Side-chain swaps in an antibody Fv against a Moraxella single-stranded DNA-binding protein

The target is a single-stranded DNA-binding protein from Moraxella, possibly just one domain of it. The binder is an antibody Fv.

Target sequence: MKMLVESINRVKRSGKSKNGNDYTIDVTEVVVKVPYDNADGFGSKFITYPYGKSDNFEKLQTLRGKLPIELDIELGSELNQYSQPVTVVNDIKLPTVKTA

Starting Fv: VH: EVQLQESGPSLVKPSQTLSLTCSVTGDSITDRAWSWIRKFPGNKLEYMGYIFFSGSTNYHPSLKSRISITRDTSKNQHYLQLSSVTTEDTATYYCANTDYGYWGEGTLVTVSA VL: DIVLTQSPATLSVTPGDSVSLSCRASQSVIILVHWYQQKSHESPRLLIKYASVLHSGIPSRFSGSGSGTDFTLSINSVETEDFGMYFCQQFSLLPLTFGGGTKLEIK

In silico complex, binder last:
């Protein structure tokens, strides 16, 4: 899937939900930008896909200073905590890295 | 210019395995995801599955037990195998990359005794 | 699976008419919808990406709109080469799915 990647976020935190239950978030987020222009609105929409755990952030460090960029993204499906299917990033084809 | 061409038998007997080849020119199959899509009589389209640039695959859940998509990167080809076919698998089969608007010409496969 | 319901199933028009084709999703797909045209004996042709973005080389008489669950493909002043099948396709959730299609035919 060819998508315009806008930002990459590392999220690792824990706390208590509204109901007092413990929770942990440990994710790398890939944010894509999609064009949006119609009678009811225009500009862009942003879609956030989880890409494994926060340690996957290191795999994407070569994108620093290169965003936004179109990348080929492998989408997959996982179940959330409510057993509902959600779309995730399984892999990203990174640009060829030049010698530093 | 990117071109896709399906090839394989046009007639398959029930219970056999349907095997098709997609030959790609003008692009490397390791640079894109490639899909198999079929069009049934009555014009219904179904995404059957994909092979990603990494070589991993994703299959439609209804086909998961019967489908295999593989590739040969040295020949720049990817392949569809669909086992245990019935007459309900009669369709025109396309290889495609729909994000880039790339479609093969399609090949009609008839499943008939 | 996300079901896409296209209506009408068949639309009969005269060249020069303007038309709108509907695609309804069983749940929100945001704007993650593509539209395809398929003429007799041809492969599908990508027309519209992300519900509203015209694909390269597609005539400006084609346009798309909508978000959430309701999407529309519009053709302003239908030409004789526009007759054929039109499909919407969502890519918000795997498995990727197509609508049942709308046949645009000459009256």

The site is mostly strand. It includes M1 and K2, a largely nonpolar patch around V34, P35 and I47, the stretch from D72 to S77, P85 to T87, and D91, with loops supplying Y36 to N38 and K93. Target residues carry no prefix, while H: and L: mark the binder's heavy and light chains, each numbered sequentially. Each candidate is built on the working design, the best so far, and compared with it. The structures and binding effects, however plausible, are computed and not measured.

The predicted annotation for H:Y100→A, in CDR-H3, is affinity-enhancing. The tyrosine lies against K2 and hydrogen-bonds to D72, whereas alanine makes no lasting contact, and the salt bridge from H:R32 to D72 also goes. These losses do not explain the gain, though the bulky ring may have carried a cost in fit. The candidate becomes the working design.

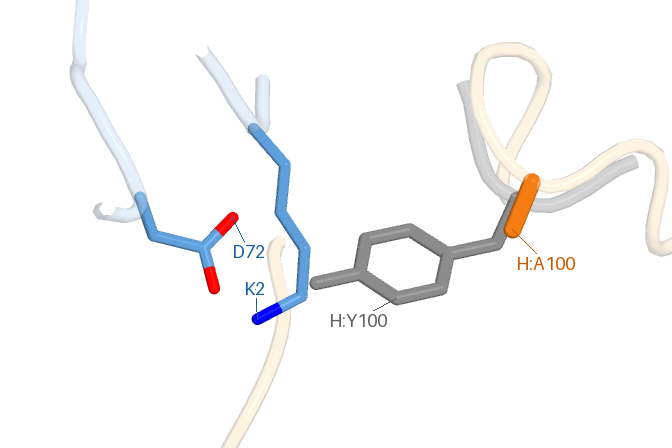
H:Y100→A near K2 and D72, with the old side chain in gray, the new one in orange and target residues in blue. Throughout, dashed lines are the polar contacts of just the one model drawn; a bond that most other predictions lack is treated as absent in the text.

If H:D99→S in CDR-H3 and L:S92→G in CDR-L3 are tested together, they should come out far behind the working design. The aspartate's hydrogen bond to the K2 backbone gives way to a serine resting on M1. Glycine keeps the bond to T87, which uses the binder's main chain. The lost K2 bond is a suspect, but so is a more flexible CDR-L3, and both swaps are dropped.

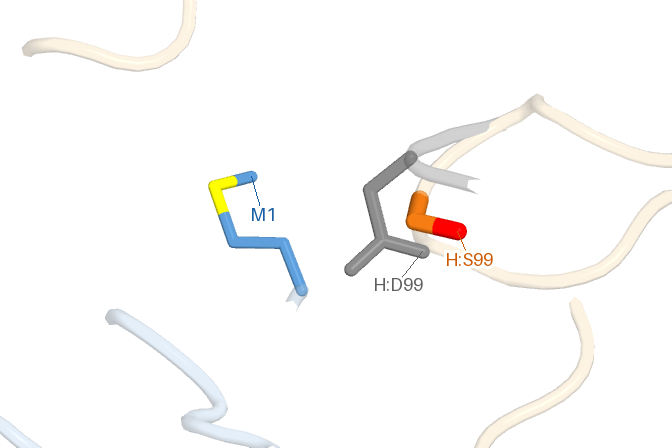
H:D99→S beside M1, with the old binder superposed on the new pose.

The modelled outcome of H:F52→R, in CDR-H2, is a large loss of binding. Phenylalanine sits against E74, while the arginine candidate cannot be placed reliably on the target. A positive charge might seem to suit this acidic neighbor, but the spot may need a flat ring more than a counter-charge. H:F52 stays.

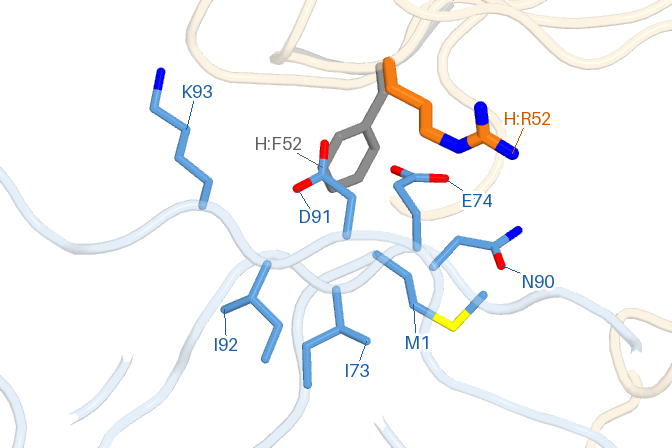
H:F52→R with I73, E74, D91 and K93 among the surrounding target residues.

L:F91→V, in CDR-L3, is annotated as affinity-neutral in the prediction. Both side chains touch M1, so a smaller nonpolar group seems enough for the methionine. Elsewhere, H:Y50 gains a hydrogen bond to the L75 backbone and L:Y50 loses contact with P35. The swap is not kept.

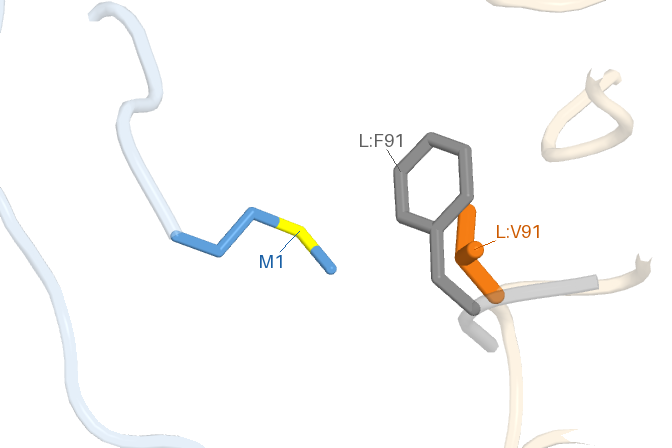
L:F91→V next to M1.

If H:S54→R in CDR-H2 is tested, it should come out level with the working design. Serine only grazes D91, and arginine forms a salt bridge with it. The bond from H:Y50 to L75 appears again, while H:F53 loses contact with D91. The new ion pair may do little more than repay the cost of displacing water and ordering a long side chain. Serine remains.

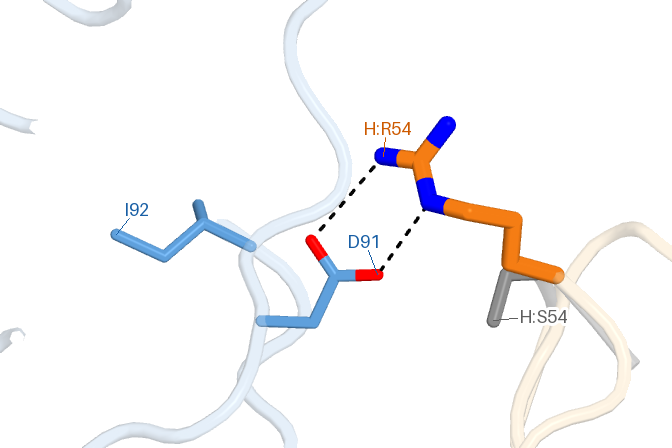
H:S54→R near D91 and I92.

The computed outcome of H:D99→N is a loss of binding. Asparagine is nearly the same shape as aspartate, yet it loses the bond to the K2 backbone and only brushes M1 and K2. A new contact between L:L94 and L75 does not compensate. A charged carboxylate is probably the better acceptor for the backbone NH, and it stays.

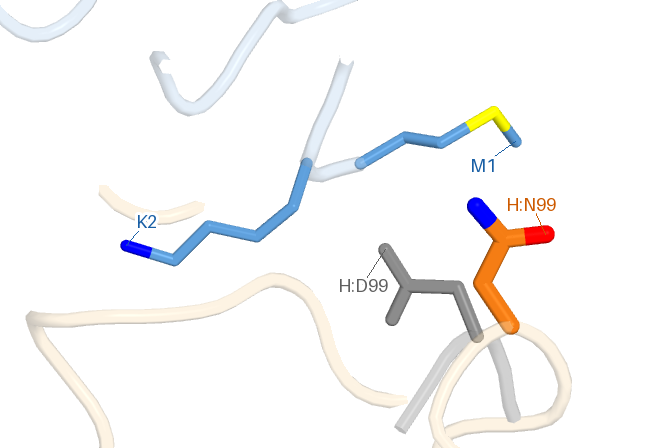
H:D99→N beside M1 and K2.

For L:I31→V, in CDR-L1, the predicted annotation is affinity-enhancing. Isoleucine reaches V34, Y36 and K45, while valine holds only V34, and L:S52 loses its hydrogen bond to the D37 backbone. The contacts give no reason for the gain; a shorter branched side chain may simply sit more easily here. Valine enters the working design, joining H:A100.

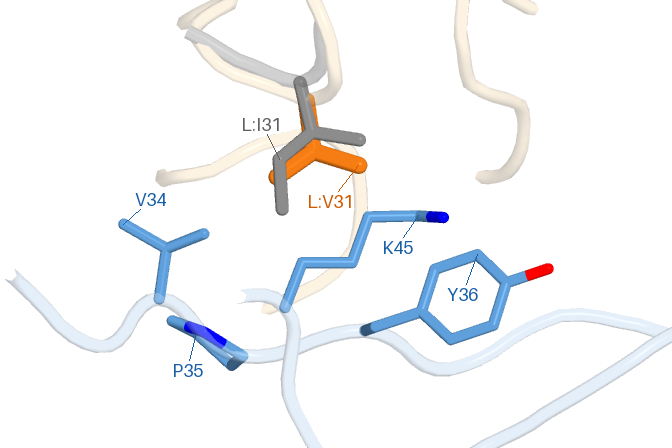
L:I31→V among V34, P35, Y36 and K45.

If H:D99→L is tested, it should come out behind the working design. Leucine keeps the contact with M1 but cannot offer a side-chain hydrogen bond to K2. Around M1, H:Y50 comes into contact and L:F91 drops out. Serine, asparagine and leucine all lose the K2 bond, which suggests that covering the methionine is no substitute for it. The swap is discarded.

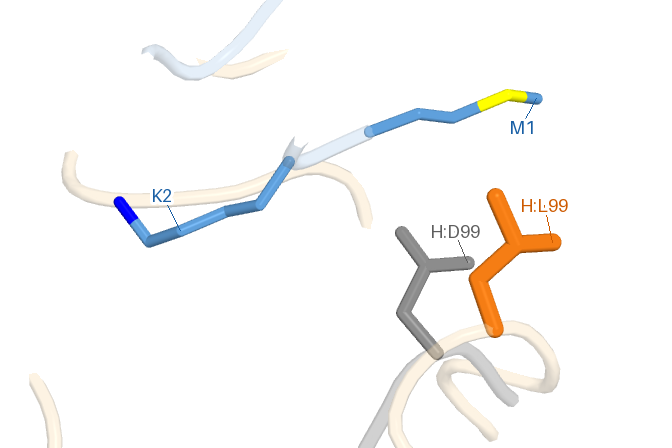
H:D99→L beside M1 and K2.

The expected outcome of L:Y50→V with L:V53→I, both in CDR-L2, is a loss of binding. Valine at L:50 still meets V34 and P35, and isoleucine at L:53 still meets P35. Unchanged partners leave the loss unexplained. Valine may cover the patch less fully than a ring, or isoleucine may crowd the proline. Neither is retained.

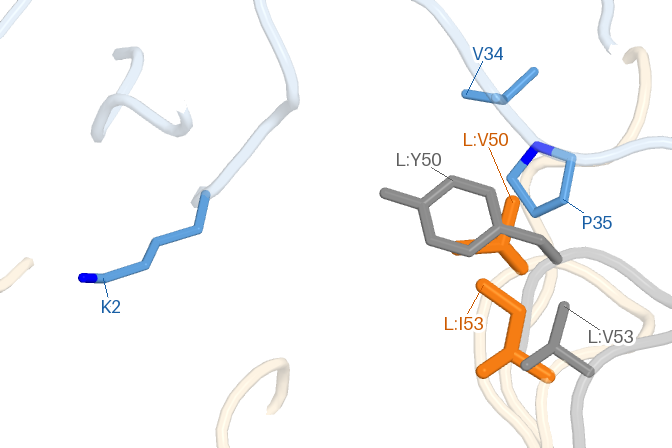
L:Y50→V and L:V53→I with K2, V34 and P35.

The predicted annotation for H:F53→I in CDR-H2 together with L:Y50→T is strongly affinity-reducing. Before the swaps, H:F53 lies across D72, D91, I92 and K93, and L:Y50 covers V34 and P35. Afterwards there is no dependable binding pose. Aromatic rings give way to small or branched groups on separate parts of the site, so the blame cannot be divided. The working design is unchanged.

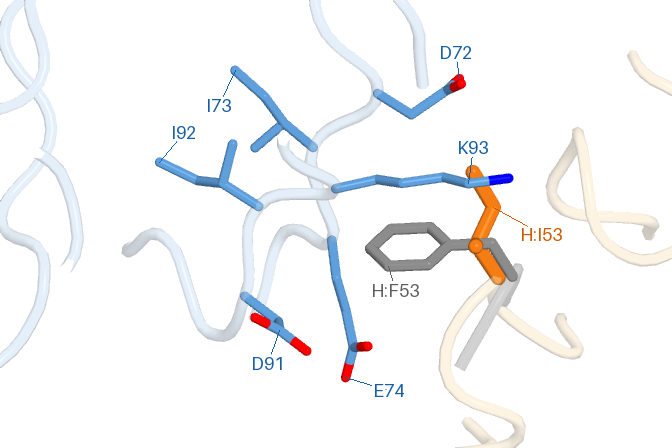
H:F53→I near D72, D91, I92 and K93, with the candidate superposed on the earlier pose.

If L:L94→V in CDR-L3 is tested, it should come out about even with the working design. Contact shifts from G76 and S77 to L75 and G76, and H:D31 loses its salt bridge with K93. This stretch of strand appears to accept either aliphatic side chain. Leucine is left in place.

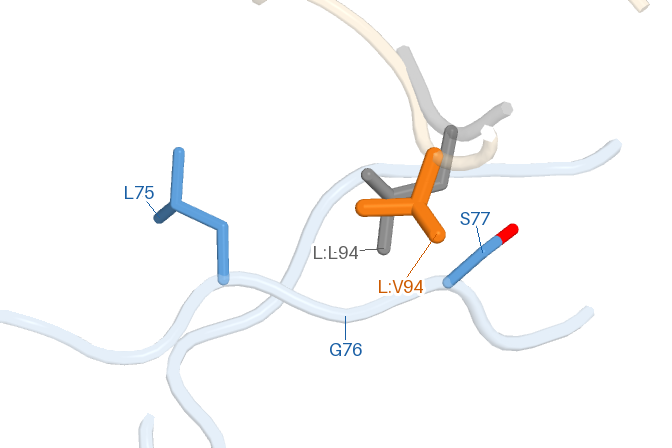
L:L94→V along L75, G76 and S77.

The modelled outcome of L:F91→H is a loss of binding. Phenylalanine rests on M1, while histidine hardly reaches it. Since valine is tolerated here, the methionine seems to favor a nonpolar partner, aromatic or not, over a polar ring. Histidine is not adopted.

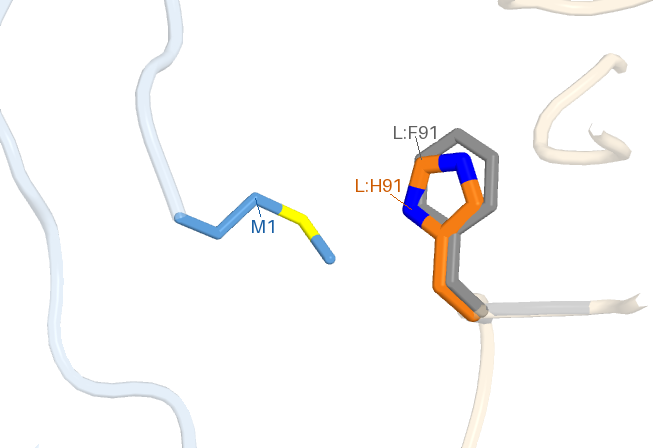
L:F91→H next to M1.

H:F53→L together with L:V31→T is annotated as affinity-enhancing in the prediction. Leucine keeps D72 and K93 but gives up D91 and I92. Threonine trades the contact with V34 for one with Y36 and a hydrogen bond to the P35 backbone. Framework residue L:S65 comes against N38, and the salt bridge from H:D31 to K93 goes. Threonine adds a hydroxyl at about valine's size, a plausible source of the gain, but neither swap is tested alone. Both enter the working design.

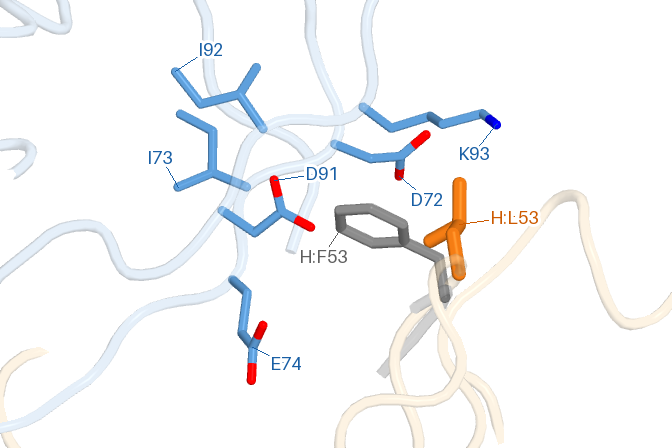
H:F53→L with D72, D91, I92 and K93.

If L:Y50→S is tested, it should come out far behind the working design. Tyrosine hydrogen-bonds to the K2 backbone while covering V34 and P35, and with serine the model finds no trustworthy pose. A hydroxyl alone seems insufficient without the ring's reach and surface, a reading that also fits the paired valine and threonine swaps. Tyrosine stays.

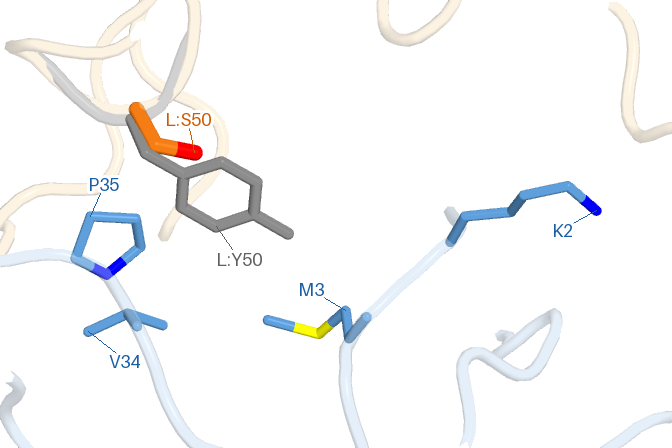
L:Y50→S near K2, M3, V34 and P35, with the candidate superposed on the earlier pose.

The computed outcome of H:F52→G with L:S92→T is a large loss of binding. Phenylalanine by now spans D72, I73, E74 and D91, whereas glycine makes only glancing contact with E74. Threonine preserves the main-chain bond to T87. H:D31 regains its salt bridge with K93, but L:T31 loses Y36 and L:S65 loses N38. The missing ring is the likelier cause, given the arginine result, though threonine may contribute. Both swaps are dropped.

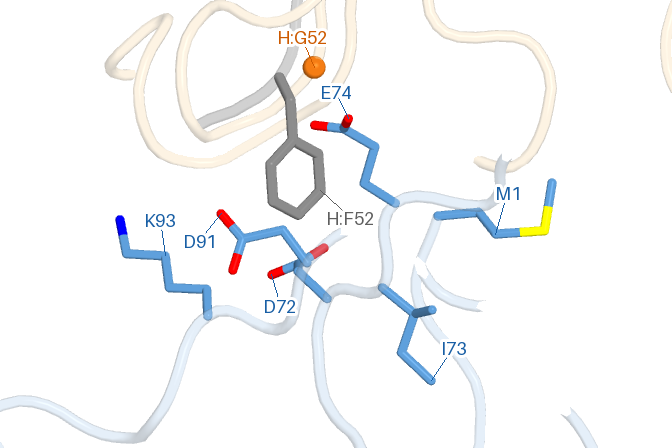
H:F52→G with D72, I73, E74 and D91.

The best design overall carries H:Y100→A, H:F53→L and L:I31→T, the last reached by way of valine. It is predicted to bind far better than the starting Fv, with a confidently modelled interface.

Final Fv: VH: EVQLQESGPSLVKPSQTLSLTCSVTGDSITDRAWSWIRKFPGNKLEYMGYIFLSGSTNYHPSLKSRISITRDTSKNQHYLQLSSVTTEDTATYYCANTDAGYWGEGTLVTVSA VL: DIVLTQSPATLSVTPGDSVSLSCRASQSVITLVHWYQQKSHESPRLLIKYASVLHSGIPSRFSGSGSGTDFTLSINSVETEDFGMYFCQQFSLLPLTFGGGTKLEIK

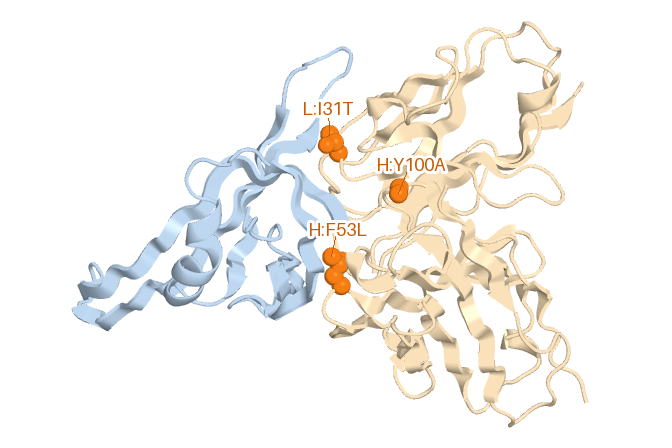
The final complex, with the target in pale blue, the binder in pale orange and side chains that differ from the start as orange spheres.

The predictions favor an interface carried by a phenylalanine at H:52 over D72 to E74, a tyrosine at L:50 reaching from V34 and P35 to the K2 backbone, and an aspartate at H:99 bonding to that same residue's backbone. M1 suits a nonpolar side chain at L:91, and the strand at G76 accepts leucine or valine at L:94. Smaller residues are favored at H:100 and L:31, with alanine at the former and, at the latter, threonine bonding to the P35 backbone in combination with leucine at H:53. The bond from L:92 to T87 needs only main chain, although no swap there is tested alone.

The predictions argue against removing the rings at H:52 or L:50, neutralizing H:99, or placing histidine against M1. They give little reason to chase salt bridges: adding one to D91 brings no gain, and the design improves while losing those to D72 and K93.